# Fitting a nanobody to a charge-rimmed patch on a HicB-like antitoxin

This site poses a mixed chemical problem: a binder must cover exposed hydrophobic side chains, mostly on a helix, while accommodating the acidic and basic residues around them. The target was the HicB-like antitoxin domain of a bacterial toxin-antitoxin protein, and the binder was a nanobody. Every structure and binding outcome here was computed, not measured.

Target sequence: MAEPFPYRIVIRWSDEDSSYIAEVPELPGCMADGPTPEAATKEAKKAAQLWIEVAKKEKREIPEPIDKRRYSGKFVVRVPPELHRELDFEAKSQKVSLNRLVTLKLAS

Starting nanobody: QVQLQESGGGLVQAGGSLRLSCAASGNTFRIYYMGWYRQAPGKEREFVAGIYIGGDPFYADSVKGRFTISRDNAKNTVYLQMNSLKPEDTAVYYCAVYKLRRDGGGGFDEYWGQGTQVTVSS

Modelled complex:
């Protein structure tokens, strides 16, 4: 069986580079490219190995994989005052909490 | 196969600023990591700052807020802007690069510069 790679890999096509770009968001700055998504993935795993080895040599913390992190569901955003007023009005008009209204809008 | 040339060191008064540069030449294909390290007399070499090809710099706690690392991927050059310098920043500063091998097995190649002296007087 292949060794598990616990981090997420995000793939996109880059017109500028004429190649697929693979990034490992949990390892800031870790990225690679390839002529196919599969090749970009392989290169990104090698880049992640390098990222981790350098971090260990520099005594930096290795980020925990996002899928092993606990999330409370609570976070803070800053919005323009005009948007805040409109959301509050809409929530009251629909007889729901602001949290419920915002959750419905984010999930759509 | 990669040659590194540091520049920008020198003597400066406490509170002053210096900007170090490190240019990579030779076989510079896919330099994934560039970093600055320093070694004061009688001490072990220590990490100062590093930056990956994708960006996002990392700093030792002792220099956070005072030093800024950046890189120009087109020139294969890394910079270290050092502000609010203190006498304890006195050291030989080394540039290092790590290349990920593209056409072979796993691993990476590691290259080091000759170093540049930074001296901060009180």
């Amino acid at each position: 069986m292949a060794e598990p790679f616990p981090y997420r890999i995000v793939i996109r096509w880059s017109d500028e580079d004429s190649s697929y770009i693979a990034e490992v968001p949990e390892l800031p700055g870790c990225m690679a490219d390839g002529p196919t998504p599969e090749a970009a993935t392989k290169e990104a795993k090698k880049a992640a190995q390098l990222w981790i080895e350098v971090a260990k040599k520099e005594k930096r913390e290795i980020p925990e994989p996002i899928d092993k992190r606990r999330y409370s569901g609570k976070f803070v955003v800053r919005v323009p005052p005009e948007l805040h007023r409109e959301l509050d009005f809409e929530a009251k008009s629909q007889k729901v909490s602001l949290n419920r209204l915002v959750t419905l809008k984010l999930a759509s | 196969q990669v040659q590194l040339q540091e520049s920008g060191g020198g003597l400066v008064q406490a509170g002053g600023s210096l900007r170090l540069s490190c240019a990579a030449s030779g076989n510079t294909f896919r330099i994934y990591y560039m970093g600055w390290y320093r070694q004061a007399p009688g001490k072990e070499r220590e990490f100062v700052a590093g930056i990956y090809i994708g960006g996002d710099p990392f700093y030792a706690d002792s220099v956070k807020g005072r030093f800024t690392i950046s890189r120009d991927n087109a020139k294969n050059t890394v910079y270290l802007q050092m502000n609010s310098l203190k006498p304890e920043d006195t050291a030989v500063y080394y540039c290092a690069v790590y290349k990920l091998r593209r056409d072979g097995g796993g691993g990476f190649d590691e290259y080091w510069g000759q170093g540049t002296q930074v001296t901060v007087s009180s």

Numbering runs sequentially along each chain, without an antibody scheme. Target residues are labelled as such, and all others are the nanobody's.

The starting design, the first lead, covered target L50, W51 and V54 largely with aromatic side chains. CDR2 reached target P28, G29 and R60, framework Y37 and F47 met target E58, and CDR3 E110 formed a salt bridge with target K57.

## Round 1: R30→K and Y32→F

In CDR1, R30 had no steady contact and Y32 lay against target L50. The pair was predicted to be deleterious. The variant could not be placed reliably, so the cost of these conservative edits went unexplained.

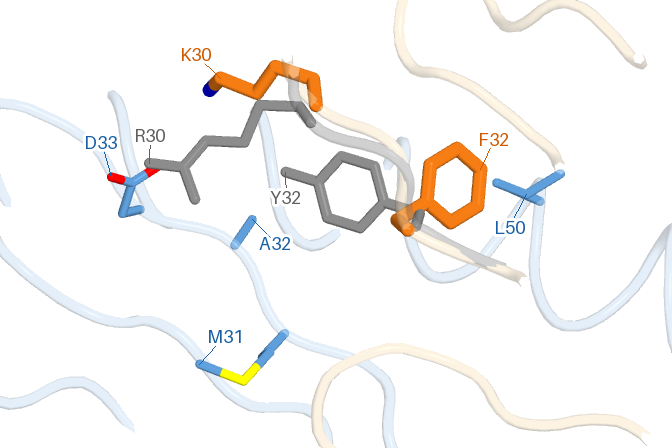
R30→K and Y32→F overlaid on the earlier pose near target D33 and L50, with old side chains gray, new ones orange and target residues blue. Each close-up shows one of several predicted models, with close polar atoms joined by dashes; only those that persist from model to model count as bonds in the text.

## Round 2: R102→L

R102 in CDR3 made no lasting contact. Leucine was predicted to be neutral, and the lead stayed. It also remained clear of the target, which probably explains the indifference.

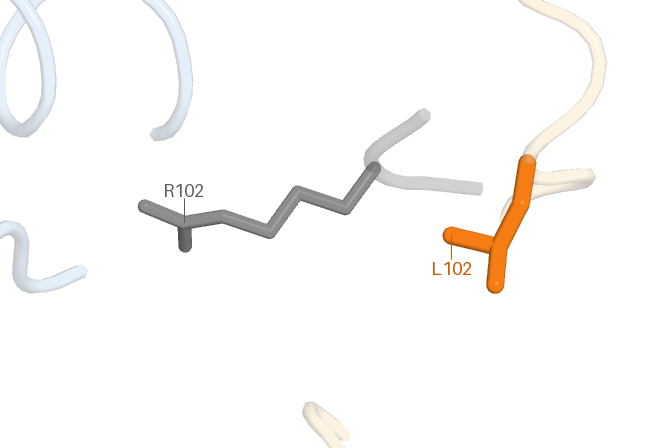
R102→L, with the old binder overlaid on the new pose and no target residue close enough to draw.

## Round 3: G54→L and F58→E

In CDR2, G54 hydrogen-bonded to target G29, backbone to backbone, and F58 rested on target R60. By the model, the variant was less likely to bind. No dependable pose emerged. Leucine may have crowded the close backbone approach, though glutamate could also have been responsible.

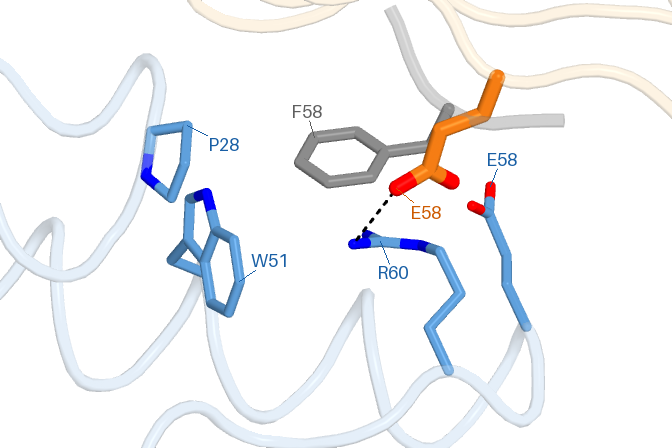
F58→E near target W51, E58 and R60.

## Round 4: D56→E

D56 in CDR2 touched target P28. The edit was predicted to be beneficial and became the current lead. E56 kept that contact, while Y52 gained packing against target R60 and Y37 lost packing against target E58. Both shifts had also appeared in neutral round 2, so the contacts did not explain the gain.

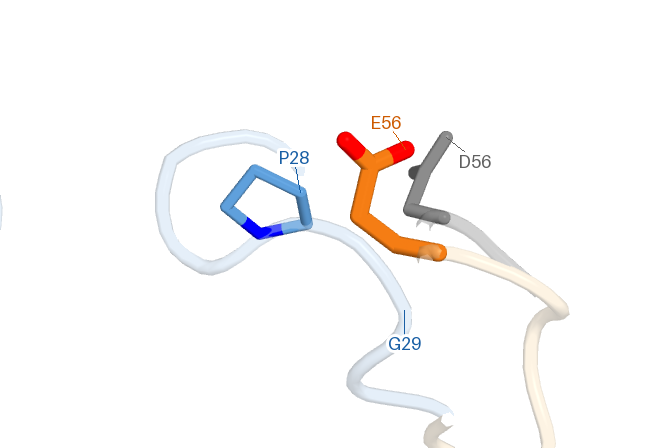
D56→E beside target P28 and G29.

## Round 5: E56→Y and F108→Y

E56 touched target P28, and F108 in CDR3 covered target L50 and E53. Together the tyrosines made binding more likely, by the model, and both were carried forward. Each preserved the old contacts, and Y108 added a hydrogen bond to target K57. A hydroxyl plausibly suits this boundary between hydrophobic and charged surface, but neither edit was isolated.

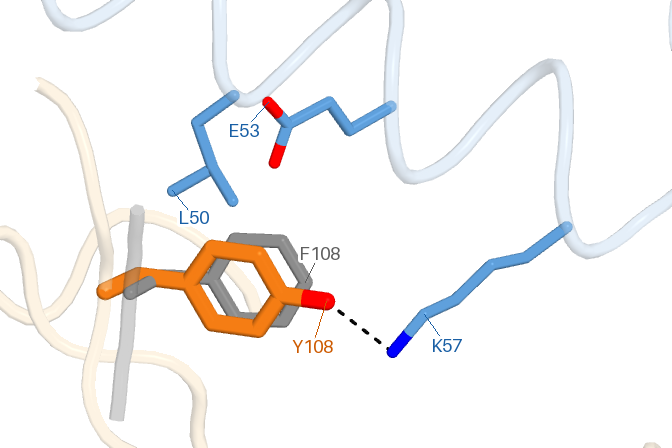
F108→Y beside target L50, E53 and K57.

## Round 6: Y52→F and Y98→E

Y52 in CDR2 contacted target G29, W51 and R60, hydrogen-bonding to the W51 backbone and to R60. Y98 in CDR3 covered target L50 and V54. The prediction was strongly deleterious, and the pose was uncertain. Placing a carboxylate against hydrophobic side chains was a likely cost, although the Y52 hydroxyl disappeared too.

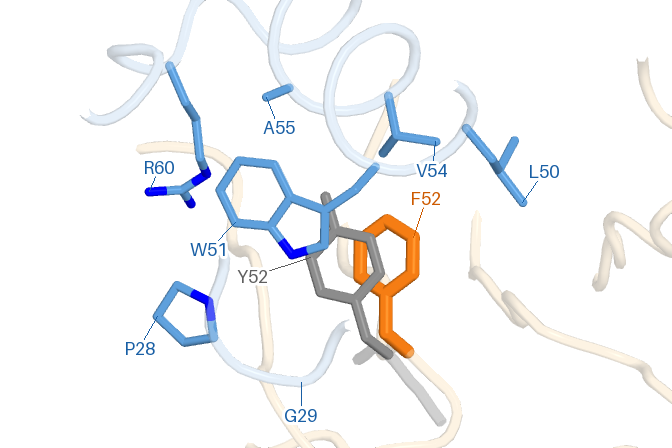
Y52→F near target G29, W51 and R60.

## Round 7: F58→V

F58 lay against target R60. Valine left the predicted chance of binding about the same, and the lead was unchanged. V58 still reached target R60, suggesting that a ring was unnecessary, even though the hydrogen bonds from Y52 to target W51 and from G54 to target G29 were lost.

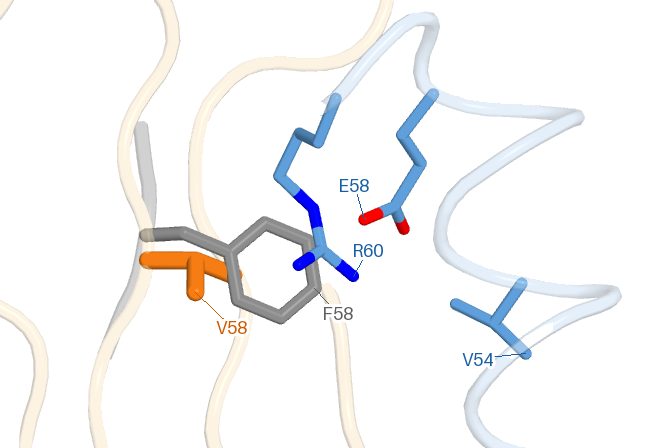
F58→V near target V54, E58 and R60.

## Round 8: Y33→F and L100→R

Y33 in CDR1 touched target V54, and L100 in CDR3 touched target K46. This variant was less likely to bind, by the model. F33 kept its contact, and R100 formed a salt bridge with target E43, which R30 and Y32 now also reached. However, R100 sat close to the positive target K46. That repulsion, or the missing Y33 hydroxyl, may have outweighed the gains.

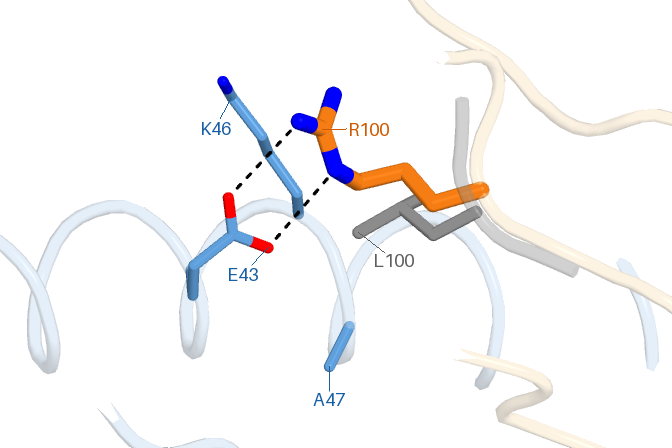
L100→R beside target E43, K46 and A47.

## Round 9: Y33→T

Y33 rested on target V54. Threonine alone was predicted to be strongly deleterious. It only grazed the valine, and a new salt bridge between R102 and target D33 did not compensate. The short side chain apparently could not replace the ring's coverage.

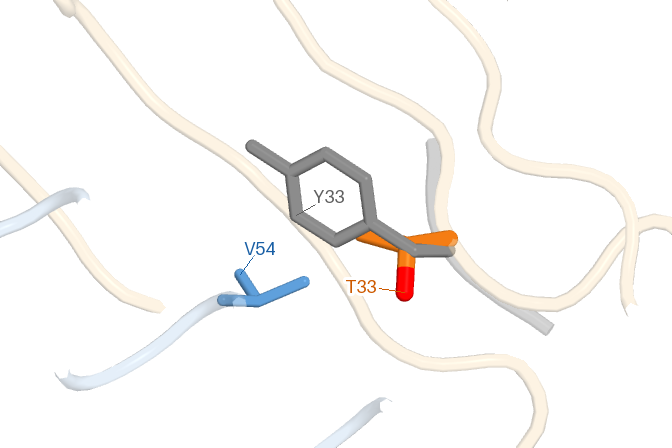
Y33→T beside target V54.

## Round 10: Y33→K and L100→F

Y33 and L100 contacted target V54 and K46, respectively. The model made binding far less likely and offered no trustworthy pose. Losing the tyrosine could have been enough, given round 9, so the effect of F100 remained unknown.

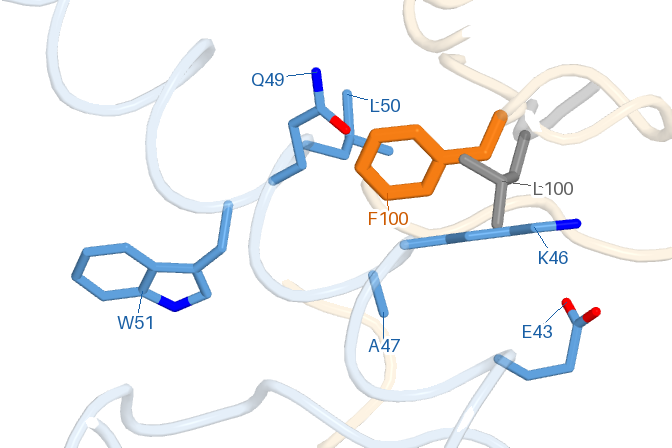
L100→F overlaid on the earlier pose near target K46, A47 and L50.

## Round 11: G54→I and E110→Y

G54 held the backbone hydrogen bond to target G29, and E110 the salt bridge to target K57. The combination was predicted to be deleterious. I54 lay against target G29 and M31 without that bond, Y110 scarcely reached target K57, and Y52 lost its hydrogen bond to target W51. New nonpolar contact seemingly did not repay the lost polar pairings.

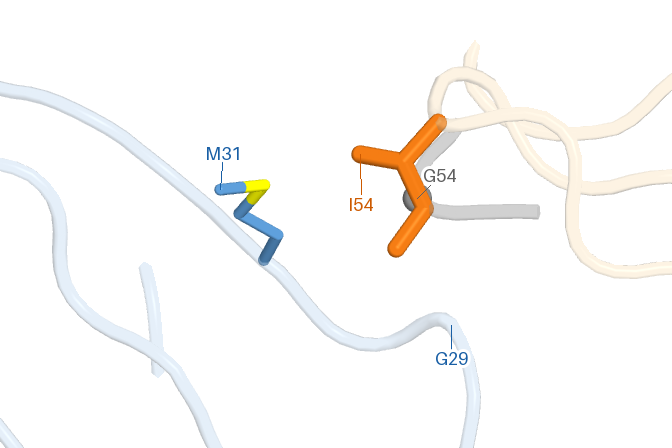
G54→I beside target G29 and M31.

## Round 12: Y98→F and Y108→D

Y98 covered target L50 and V54, while Y108 touched target L50 and E53 and hydrogen-bonded to target K57. The predicted effect was neutral, and neither edit was kept. F98 preserved both contacts, suggesting that the ring mattered more than its hydroxyl. D108 disengaged and CDR2 lost hydrogen bonds, perhaps offset by a new salt bridge between R101 and target E53.

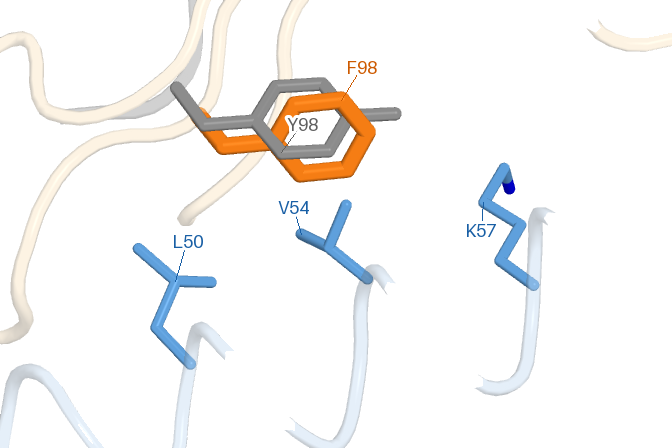
Y98→F near target L50, V54 and K57.

## Round 13: G106→N

G106 in CDR3 had no stable contact. Asparagine made no appreciable predicted difference, so the lead stood. It gained no partner either, consistent with a position outside the interface.

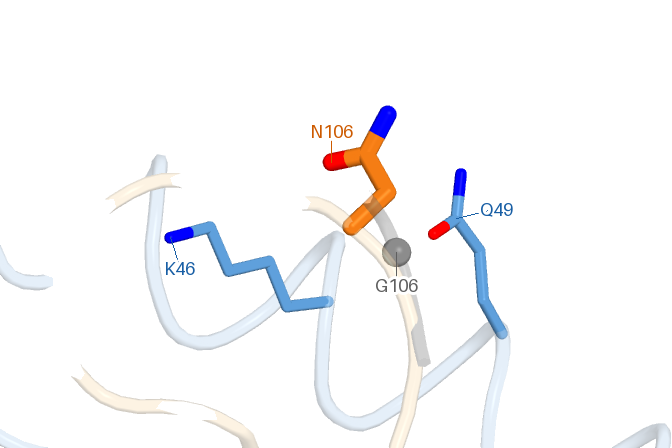
G106→N near target K46 and Q49.

## Round 14: Y32→Q and Y56→G

Y32 lay against target A47 and L50, and Y56 against target P28. By the model, this variant was more likely to bind, and it became the current lead. Q32 retained target L50, while G56 only brushed target P28 and G29. The reduced contact did not explain the gain. Smaller side chains may have let neighbours settle, since in this lead Y33 also hydrogen-bonded to target E58.

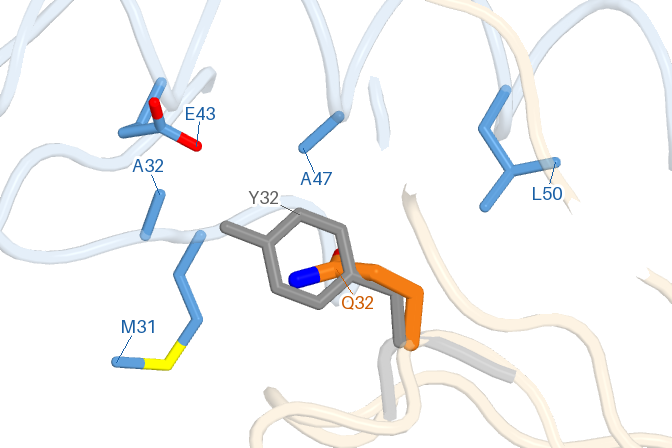
Y32→Q near target E43, A47 and L50.

## Round 15: Y52→W and F58→Y

Y52 contacted target G29, W51 and R60, hydrogen-bonding to the latter two, and F58 touched target W51 and R60. The pair was predicted to be neutral and was not kept. W52 lacked the hydrogen bonds but spread over target G29, L50, W51 and V54, while Y58 retained only target R60. Broader hydrophobic coverage may have balanced the losses.

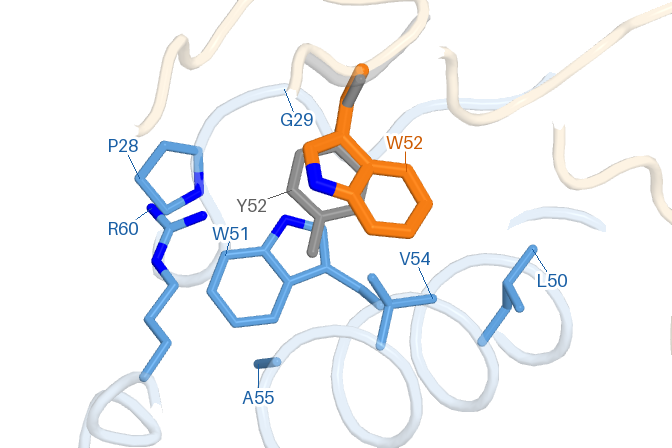
Y52→W near target G29, L50, W51 and V54.

## Round 16: Y33→F and F58→Y

Y33 touched target V54 and hydrogen-bonded to target E58, and F58 met target W51 and R60. Binding became much less likely, by the model. F33 kept only target V54, and Y58 only target R60. Because F58→Y had been tolerated in round 15, the missing Y33 hydroxyl was the likelier cause.

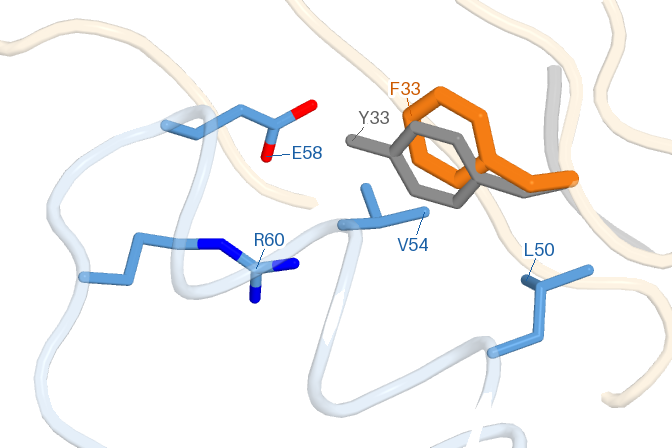
Y33→F near target V54 and E58.

## Round 17: Y98→R and Y108→F

Y98 covered target L50 and V54, and Y108 spanned target L50, E53 and K57. These edits were predicted to be severely deleterious, leaving no reliable pose. Earlier leads had carried F108, so suspicion fell on R98, which, like E98, brought charge to a hydrophobic patch.

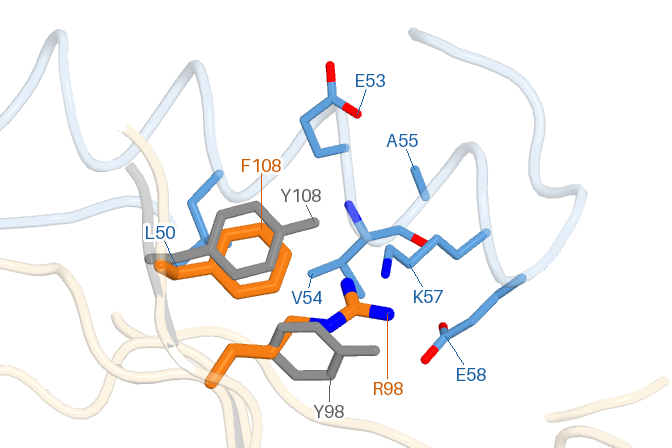
Y98→R and Y108→F overlaid on the earlier pose near target L50, V54 and K57.

## Round 18: Y52→F and F58→Y

Y52 hydrogen-bonded to target W51 and R60, both of which F58 also touched. The model rated binding about equally likely, and the lead held. F52 lay against target G29, W51 and V54, and Y58 against target R60. The Y52 hydroxyl thus appeared dispensable here, pointing to Y98→E as the main problem in round 6.

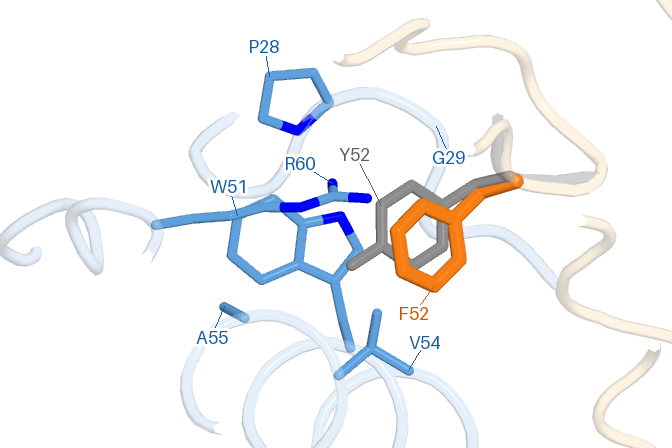
Y52→F near target G29, W51 and V54.

## Round 19: Y33→D and G104→S

Y33 engaged target V54 and E58, whereas G104 in CDR3 only skimmed target K46. The predicted effect was strongly deleterious. No pose was dependable, but aspartate would both remove the ring and bring negative charge toward target E58. The serine's share could not be separated.

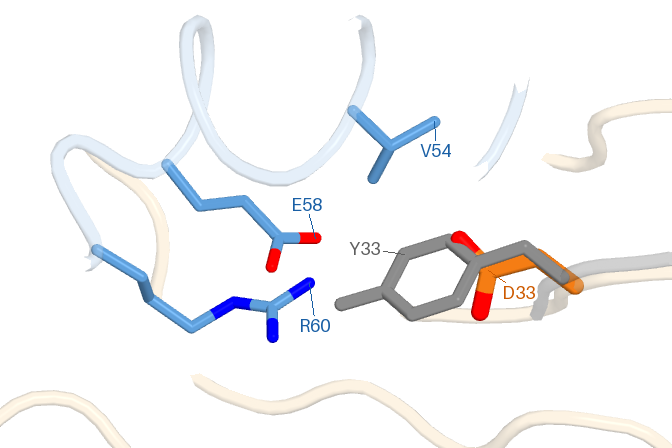
Y33→D near target V54, E58 and R60.

## The final design

The round 14 lead was best overall, differing from the start by Y32→Q, D56→G and F108→Y. By the model it was far more likely to bind than the starting design, with moderate confidence in its interface.

Final nanobody: QVQLQESGGGLVQAGGSLRLSCAASGNTFRIQYMGWYRQAPGKEREFVAGIYIGGGPFYADSVKGRFTISRDNAKNTVYLQMNSLKPEDTAVYYCAVYKLRRDGGGGYDEYWGQGTQVTVSS

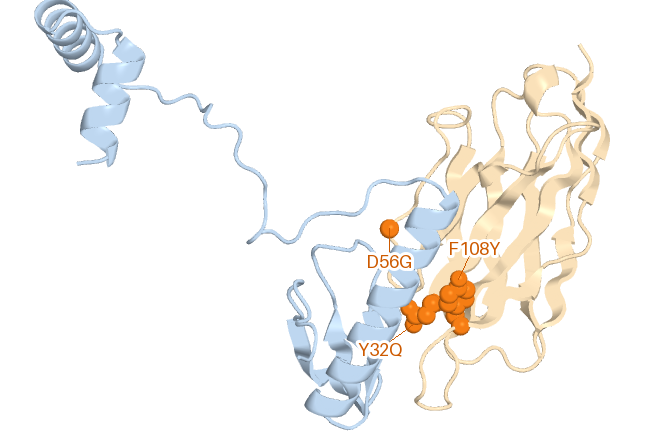
The final complex, with the target pale blue, the binder pale orange and side chains that differ from the start as orange spheres.

## What this target wants

The predictions favored aromatic coverage of target L50, W51 and V54, carried by positions 33, 52 and 98. Position 33 was the most demanding: every variant lacking tyrosine fared worse, probably because its ring covers target V54 while its hydroxyl can reach target E58. Position 52 accepted tyrosine, phenylalanine or tryptophan, and position 98 tyrosine or phenylalanine.

Around that core, the predictions favored keeping G54 against the target G29 backbone, L100 beside target K46 and A47, and E110 opposite target K57, although these were only changed in paired edits. Y108 suited the helix edge but was not essential. Position 58 tolerated valine or an aromatic ring against target R60, and positions 32 and 56 needed no ring. Framework Y37 and F47 met target E58 but were never varied.

The predictions argued against replacing Y33 or putting charge at position 98, and more tentatively against bulk at 54 or positive charge beside target K46.